# Fitting an antibody to the mixed surface of a UPF0235 protein

The site on UPF0235 protein E6H57_10880, from unclassified Betaproteobacteria, mixes nonpolar and aromatic side chains with glutamates and arginines. An antibody Fv must cover the oily patches without leaving nearby charges deprived of both water and partners. All structures and binding changes described here are a computational model's predictions, not observations.

Target sequence: MILELHVQPGARRTEFAGRHGERIKIRLAARAVDNKANEVLVEFLAEHYRVPRSSVRIAAGLRTRQKRVVIEGV

Starting Fv: VH: QVQLQESGPGLVKPSETLSLTCSVSGGSIRNHQLTWIRQPPGKGLEWVGYIYYSGRKNYNPSLKSRITISVAPSKNHFSLELTSMTAADTAVYYCARGGPYEVEGSAYWGQGTLVTVSS VL: DIVMTQSPVSLPVTPGEPASISCNSSQSVVTRFGTNLLDWYLQKPGQSPKLMIYLAYNQAFGVPDRFSGSGSGTDFTLKISRVEAEDVGVYYCMQRFQIPYTFGPGTRVDIK

Computed backbone of the complex, before any changes:
């Protein structure tokens, strides 16, 4: 499964938050769009799809708000 | 607009296998949870099981040994087989598809098809 | 299995008045991130179920603002701020936290 996301750092908790244009928006409990924010995003999506972390990969946008994420096994 | 349509026999003899197909139009079966739900006449809803396009699936344990849910990728269909039918399996059978990224639950439902088990 | 219960079983309403439906799960349906995997469906007479509220709080597409959801963990509520005639039907809560996914027994909303 391929997700086209808009991530918003600086939130109090990590959650789905509607849409930003054509992208599904996720608020992240992280201060910036960096490696820690990416780890939070991977953990959140792994739990949501009930897959191991290794099944969740950020394929594009490692340092941007617009991210493409690949989920294996769904 | 995404539309789902169940098709299959409305009458099944005891001990036979039910085979239903869900046709999906106006959207894809890829990237969505594909679900079967049933409702005995005058009663509540029972989750039968789901499948993802990848083949990942889960079945209601109460029916598990009798259920097979499959995808037909080239036809944009998914299907239900339920073996060893009894009167207790008489129900309206619904197919459903999830919303984007499974944020929403079953967002799209077929109209339902009544399956009666009679001798 | 997570057992879902609903109250009341039947809810006669007067148009223009508020309505409230309760749903209880036998165990928590909330994830580590605080997501409540609890949805609400309405089945109008002679129709398929329709998704009304997802993840406890969010209105599905095309659902009027008079419908709202609240609660967390094991206790959830669907509210209709001002009931309209087209709101008649059976309301089901459903958990998708644990296999098998389970529905509540339904709450029938009818006009008095």
């Amino acid at each position: 499964m391929i997700l086209e996301l808009h991530v918003q750092p600086g939130a109090r908790r990590t959650e789905f938050a509607g849409r930003h244009g054509e992208r599904i928006k996720i608020r992240l409990a992280a201060r910036a769009v960096d490696n820690k924010a990416n780890e939070v995003l991977v953990e959140f999506l792994a739990e949501h799809y009930r897959v191991p972390r290794s099944s969740v990969r950020i394929a594009a946008g490692l340092r941007t708000r617009q991210k493409r994420v690949v989920i294996e096994g769904v | 607009q995404v539309q789902l349509q169940e098709s299959g026999p409305g009458l099944v003899k005891p001990s036979e296998t039910l085979s239903l197909t869900c046709s999906v139009s106006g959207g894809s079966i890829r990237n969505h949870q594909l679900t079967w739900i049933r409702q005995p006449p005058g009663k509540g809803l029972e989750w039968v099981g789901y499948i993802y396009y990848s083949g990942r699936k889960n079945y209601n344990p109460s029916l598990k040994s009798r259920i097979t849910i499959s995808v037909a990728p080239s036809k944009n269909h998914f299907s239900l087989e339920l073996t060893s039918m009894t009167a207790a399996d008489t129900a309206v059978y619904y197919c459903a598809r999830g919303g984007p990224y499974e944020v929403e639950g079953s967002a799209y439902w077929g109209q339902g098809t009544l399956v009666t088990v009679s001798s | 299995d997570i057992v879902m219960t609903q109250s009341p079983v039947s809810l006669p309403v007067t148009p223009g008045e508020p309505a409230s439906i309760s749903c209880n799960s036998s165990q928590s349906v909330v994830t580590r991130f605080g997501t409540n995997l609890l949805d609400w469906y309405l089945q109008k007479p002679g129709q398929s179920p329709k998704l009304m509220i997802y993840l406890a709080y969010n209105q599905a597409f095309g659902v009027p603002d008079r419908f709202s959801g609240s609660g967390s963990g094991t206790d959830f509520t669907l509210k209709i701020s001002r009931v309209e005639a087209e709101d008649v039907g059976v309301y089901y809560c459903m958990q998708r936290f644990q296999i098998p996914y389970t529905f509540g027994p339904g709450t029938r909303v009818d006009i008095k």

H: and L: mark the antibody's heavy and light chains, target residues have no prefix, and numbering is sequential along each chain. Each mutant is built from, and compared with, the working design, the best so far.

## H:R56D, H:Y101M and L:R96W

Initially, H:R56 hydrogen-bonds to the backbone of Y49 and R50, and L:R96 grazes R50. H:Y101 lies against L3, L5 and I24 and bonds to the E4 backbone. With all three replaced, predicted binding is essentially unchanged, and the mutant is not kept. The antibody sits differently: H:D56 pairs with K25 and R27, H:M101 meets M1 and V74, and the L:W96 backbone bonds to R19. These contacts may compensate for those lost.

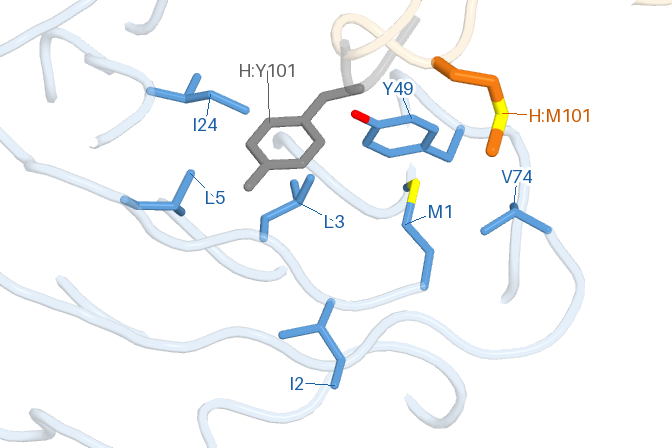
H:Y101M near M1, L3 and V74, with the old side chain gray, the new one orange and target residues blue. Here and below, any dashes link polar atoms that lie close in one sampled model; the description keeps to bonds found in a majority of the models.

## H:Y101F

This mutation removes only the hydroxyl that bonds to E4. Predicted affinity decreases. Phenylalanine keeps L3 and I24 but loses E4 and L5, suggesting that the hydrogen bond offsets some cost of accommodating a ring here.

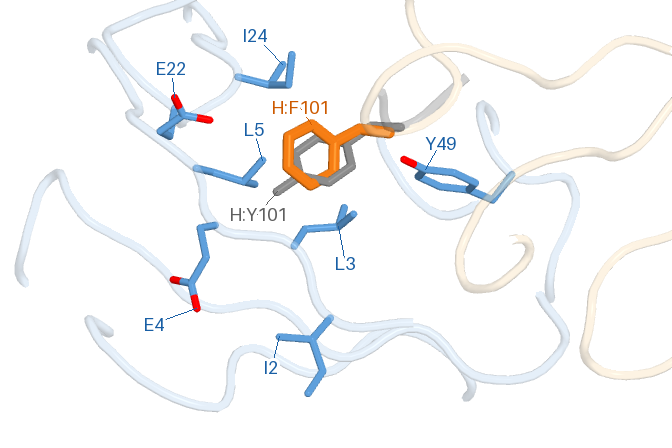
H:Y101F beside L3, E4, L5 and I24.

## H:K57A and H:Y101L

H:K57 has no lasting target contact, whereas H:Y101 reaches the strand from L3 to L5. The mutant is expected to be a weaker binder. Like phenylalanine, leucine occupies the site without bonding to E4, a plausible cause, although H:K57A may contribute.

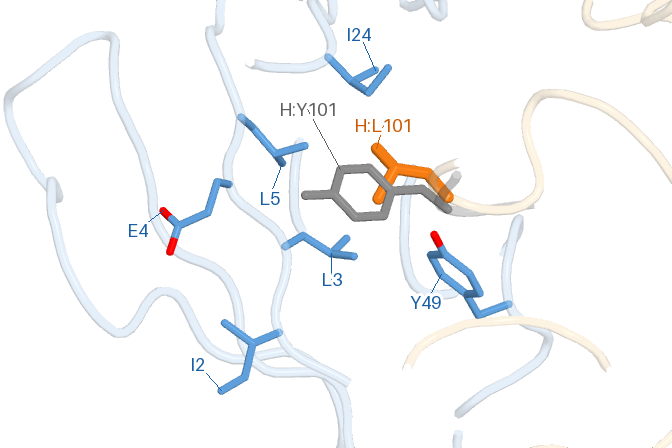
H:Y101L beside L3, E4 and I24.

## L:T31G, L:F33Y and L:F97Q

L:T31 hydrogen-bonds to E47, L:F33 rests on T14, E43, F44 and E47, and the L:F97 backbone bonds to R50. Predicted binding is greatly reduced. Glutamine preserves the backbone bond, but glycine releases E47, tyrosine loses T14, and neighboring L:R32 loses its salt bridges. A loosened hold on the target helix is the likely cause.

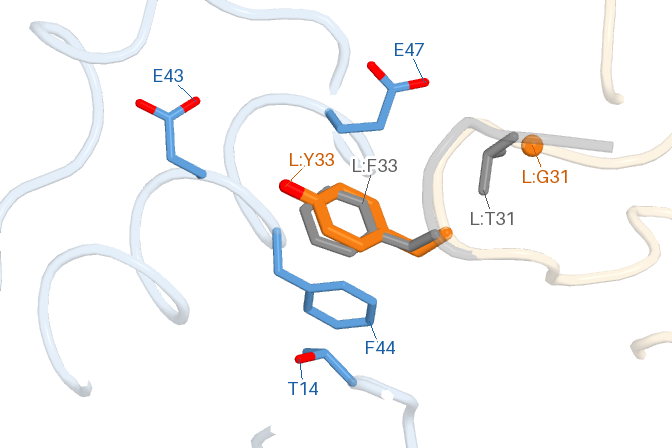
L:F33Y and L:T31G near T14, E43, F44 and E47.

## H:N31L and L:R96D

H:N31 contacts M1, and L:R96 lies just within reach of R50. Predicted affinity is far lower. The model cannot place this mutant reliably, so contacts offer no explanation.

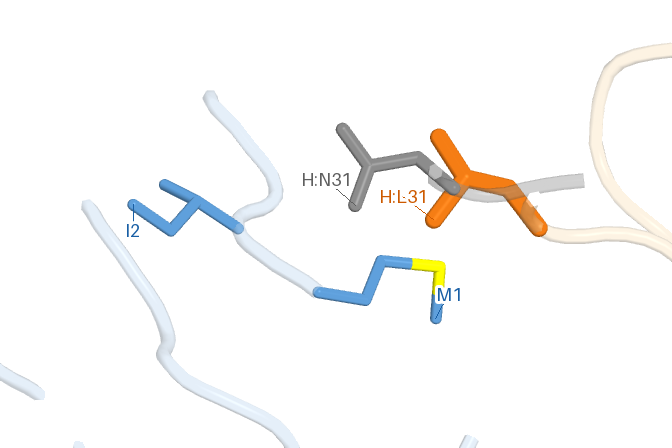
H:N31L near M1 and I2.

## H:S54T and H:R56Y

H:S54 touches V74, while H:R56 bonds to the backbone of Y49 and R50. The pair of mutations is predicted to be harmless but is not adopted. Threonine bonds to the G73 backbone, and tyrosine keeps the R50 bond while covering V74. These gains may balance lost contacts with Y49 and E47.

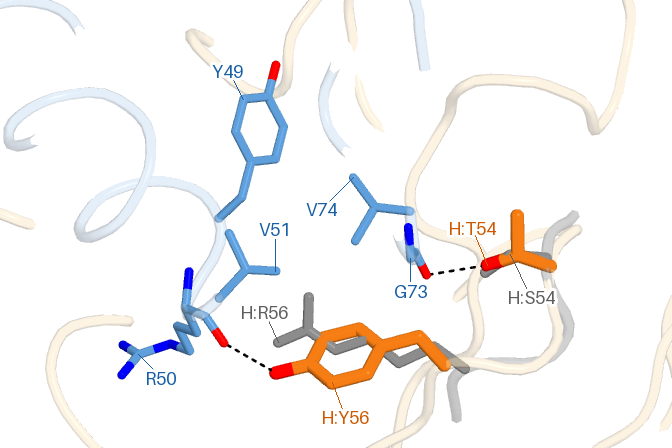
H:R56Y and H:S54T near R50, G73 and V74.

## L:R32L and L:F33W

L:R32 forms salt bridges with E43 and E47, beside the helix patch covered by L:F33. Predicted binding is reduced. Tryptophan extends to V40, but leucine only brushes E47, and L:T31 loses its bond there. The extra nonpolar contact apparently fails to repay the polar losses.

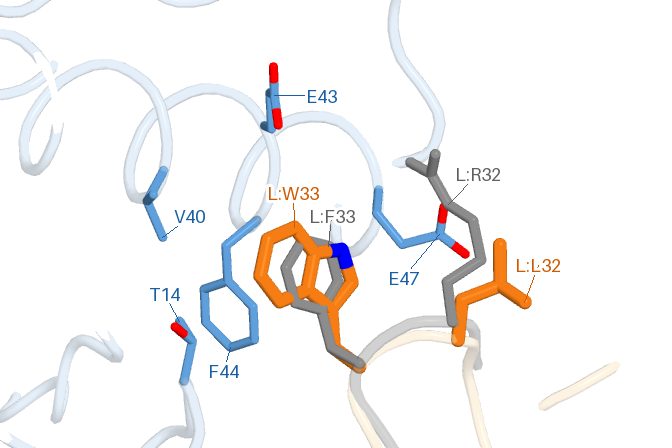
L:F33W and L:R32L near V40, E43, F44 and E47.

## H:R56I and L:F33G

These mutations remove the arginine that bonds to Y49 and R50 and the ring that lies against F44. A much weaker binder is expected. No dependable arrangement emerges; stripping contacts from both chains could be responsible.

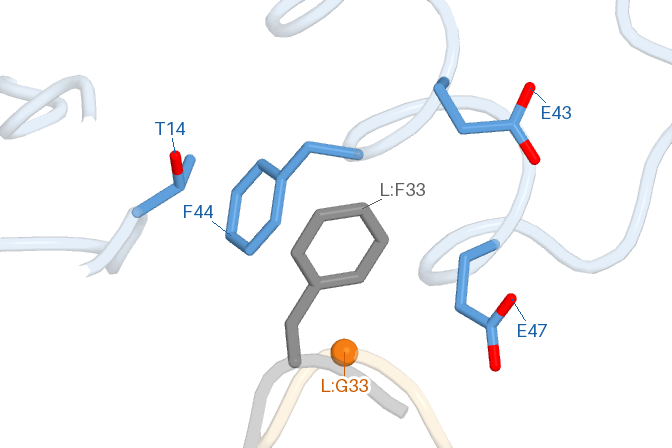
L:F33G near T14, E43, F44 and E47.

## H:S54E, L:R32N and L:R96D

H:S54 meets V74, L:R32 pairs with E43 and E47, and L:R96 skims R50. Predicted affinity decreases sharply. The geometry is uncertain, but each mutation makes the antibody more negative, which may suit the acidic helix poorly.

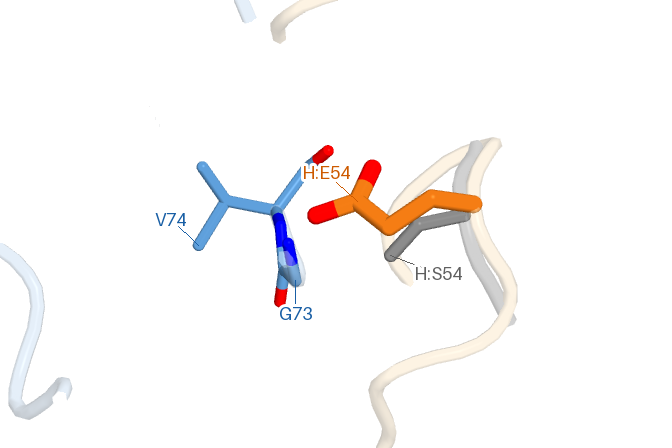
H:S54E near G73 and V74, with the mutant superimposed on the earlier design's pose.

## H:S54R, H:R56Y and L:F33T

The original residues contact V74, the Y49–R50 backbone and the helix, respectively. The combination is predicted to be very harmful, and its placement is unresolved. Since H:R56Y is tolerated alongside H:S54T, suspicion falls on the bulky H:R54 or the missing L:F33 ring.

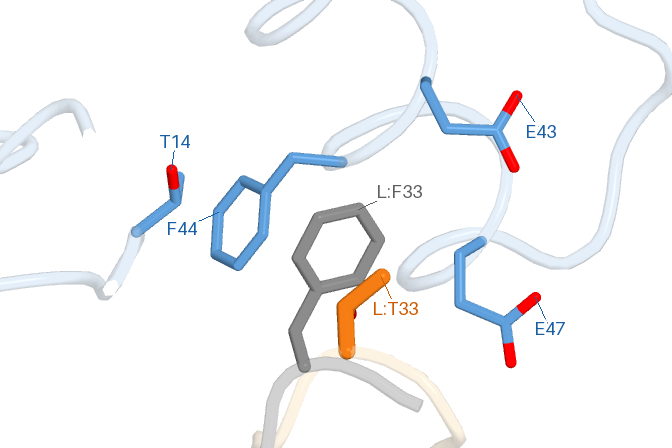
L:F33T near T14, E43, F44 and E47.

## H:Y101G

Glycine removes the entire side chain that contacts L3, E4, L5 and I24. Predicted affinity increases, and this mutant becomes the working design. The residue's backbone bonds to H48 and Y49 survive, while H:N31 gains a bond to the I2 backbone, H:Y52 reaches M1 and H:R56 reaches G73. Phenylalanine and leucine retain bulk without the E4 bond, whereas glycine may free the loop and let its neighbors settle closer.

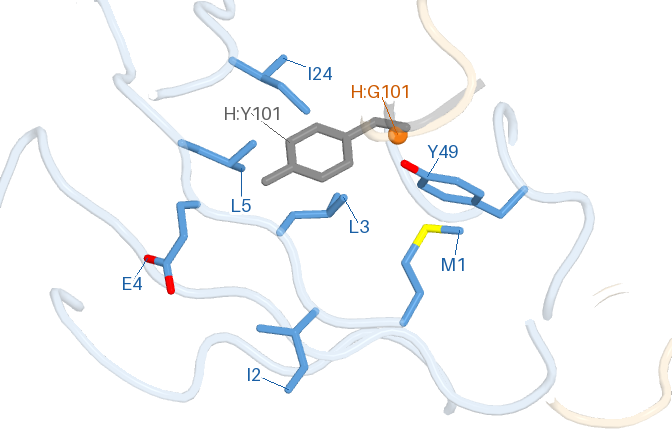
H:Y101G near L3, E4, L5 and I24.

## H:P100N and L:N58L

H:P100 sits against R19 and I24, while L:N58 has no stable partner. Predicted binding is improved, and both mutations are carried forward. Asparagine keeps only I24, but leucine covers F16, A17 and G18, and adjacent L:Y57 bonds to E15. The newly covered strand is the likelier source of the gain, though neither mutation is tested alone.

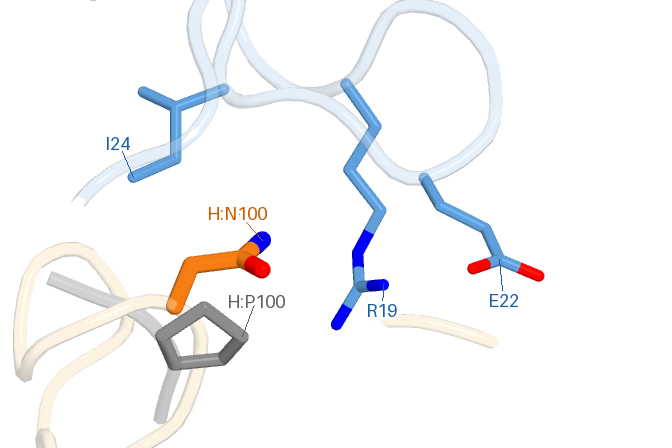
H:P100N near R19, E22 and I24.

## H:V103P, H:E104N and L:Q59R

H:V103 contacts F16 and I24, H:E104 forms a salt bridge with R19, and L:Q59 makes no persistent contact. Predicted binding is about unchanged, so the working design stands. Proline keeps valine's partners, asparagine trades R19 for Y49, and L:R59 stays unengaged. Gains and losses seem to cancel.

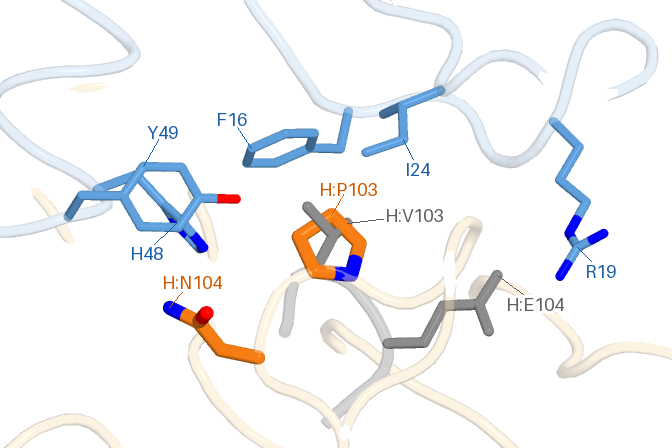
H:V103P and H:E104N near F16, R19, I24 and Y49.

## H:R56I, L:L37I and L:R96L

H:R56 now bonds to the Y49 backbone and leans on V74, while L:L37 and L:R96 lightly touch H48 and R50. Predicted affinity is much lower. H:I56 reaches G73, but its side chain cannot hydrogen-bond, and H:S54 loses V74. Both light-chain positions lose R50. The missing backbone bond may matter, as may the removal of positive charge.

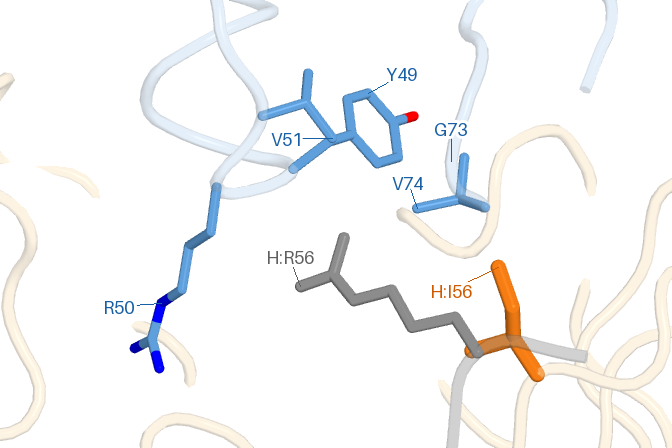
H:R56I near Y49, R50, G73 and V74.

## H:N100P, H:V103P and H:E104N

H:N100 touches I24, H:V103 touches F16 and I24, and H:E104 pairs with R19. This mutant is expected to be a stronger binder and becomes the working design. The restored H:P100 meets R19, H:P103 nestles against M1, I24 and Y49, and H:N104 also contacts Y49. The latter two mutations bring no predicted gain alongside H:N100 and L:R59, so the prolines may shape the loop cooperatively.

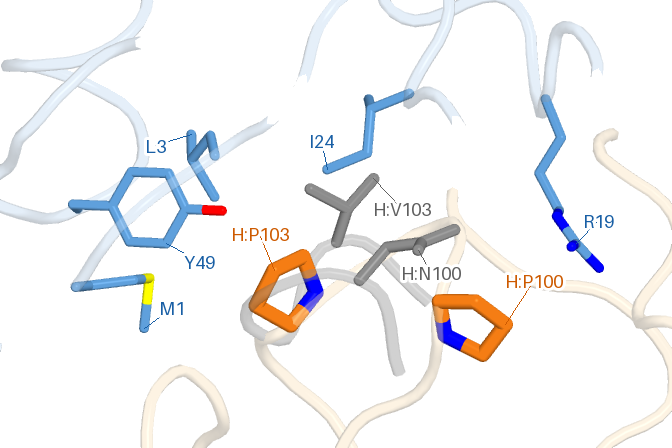
H:V103P and H:N100P near M1, R19, I24 and Y49, with the old binder superimposed on the new pose.

## H:P100D

Aspartate replaces the proline resting on R19. Predicted binding is effectively unchanged, and proline is retained. Aspartate touches R19 and bonds to it through its own backbone, but forms no salt bridge. Lost light-chain contacts with F16, G18 and E47 may cancel any benefit.

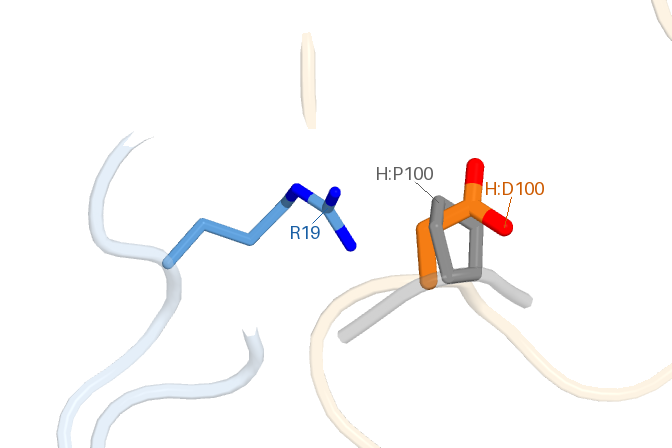
H:P100D beside R19.

## The resulting design

The best design carries H:Y101G, H:V103P, H:E104N and L:N58L. Its interface is confidently modelled, and its predicted affinity is far higher than that of the starting Fv.

Final Fv: VH: QVQLQESGPGLVKPSETLSLTCSVSGGSIRNHQLTWIRQPPGKGLEWVGYIYYSGRKNYNPSLKSRITISVAPSKNHFSLELTSMTAADTAVYYCARGGPGEPNGSAYWGQGTLVTVSS VL: DIVMTQSPVSLPVTPGEPASISCNSSQSVVTRFGTNLLDWYLQKPGQSPKLMIYLAYLQAFGVPDRFSGSGSGTDFTLKISRVEAEDVGVYYCMQRFQIPYTFGPGTRVDIK

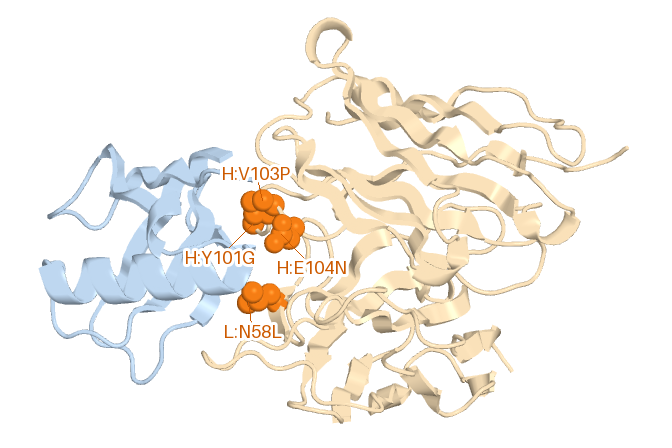
The final complex, with the target pale blue, the binder pale orange and side chains that differ from the start as orange spheres.

## What this target asks of a binder

The predictions favor a compact third heavy-chain loop, with glycine at H:101, proline at H:103 against M1, I24 and Y49, asparagine at H:104, and proline or aspartate at H:100 beside R19. They also favor a design with leucine at L:58, covering F16 to G18.

On the helix, the preferred set is a hydrogen-bonding L:T31, a positive L:R32 and an aromatic L:F33. Elsewhere, H:N31 and H:Y52 cover M1, a small hydroxyl-bearing residue suits H:54, and arginine or tyrosine at H:56 can bond to the target backbone.

The predictions argue against phenylalanine at H:101. With less certainty, because the mutations come in groups, they also disfavor leucine there, isoleucine at H:56, small residues at L:33 and aspartate at L:96.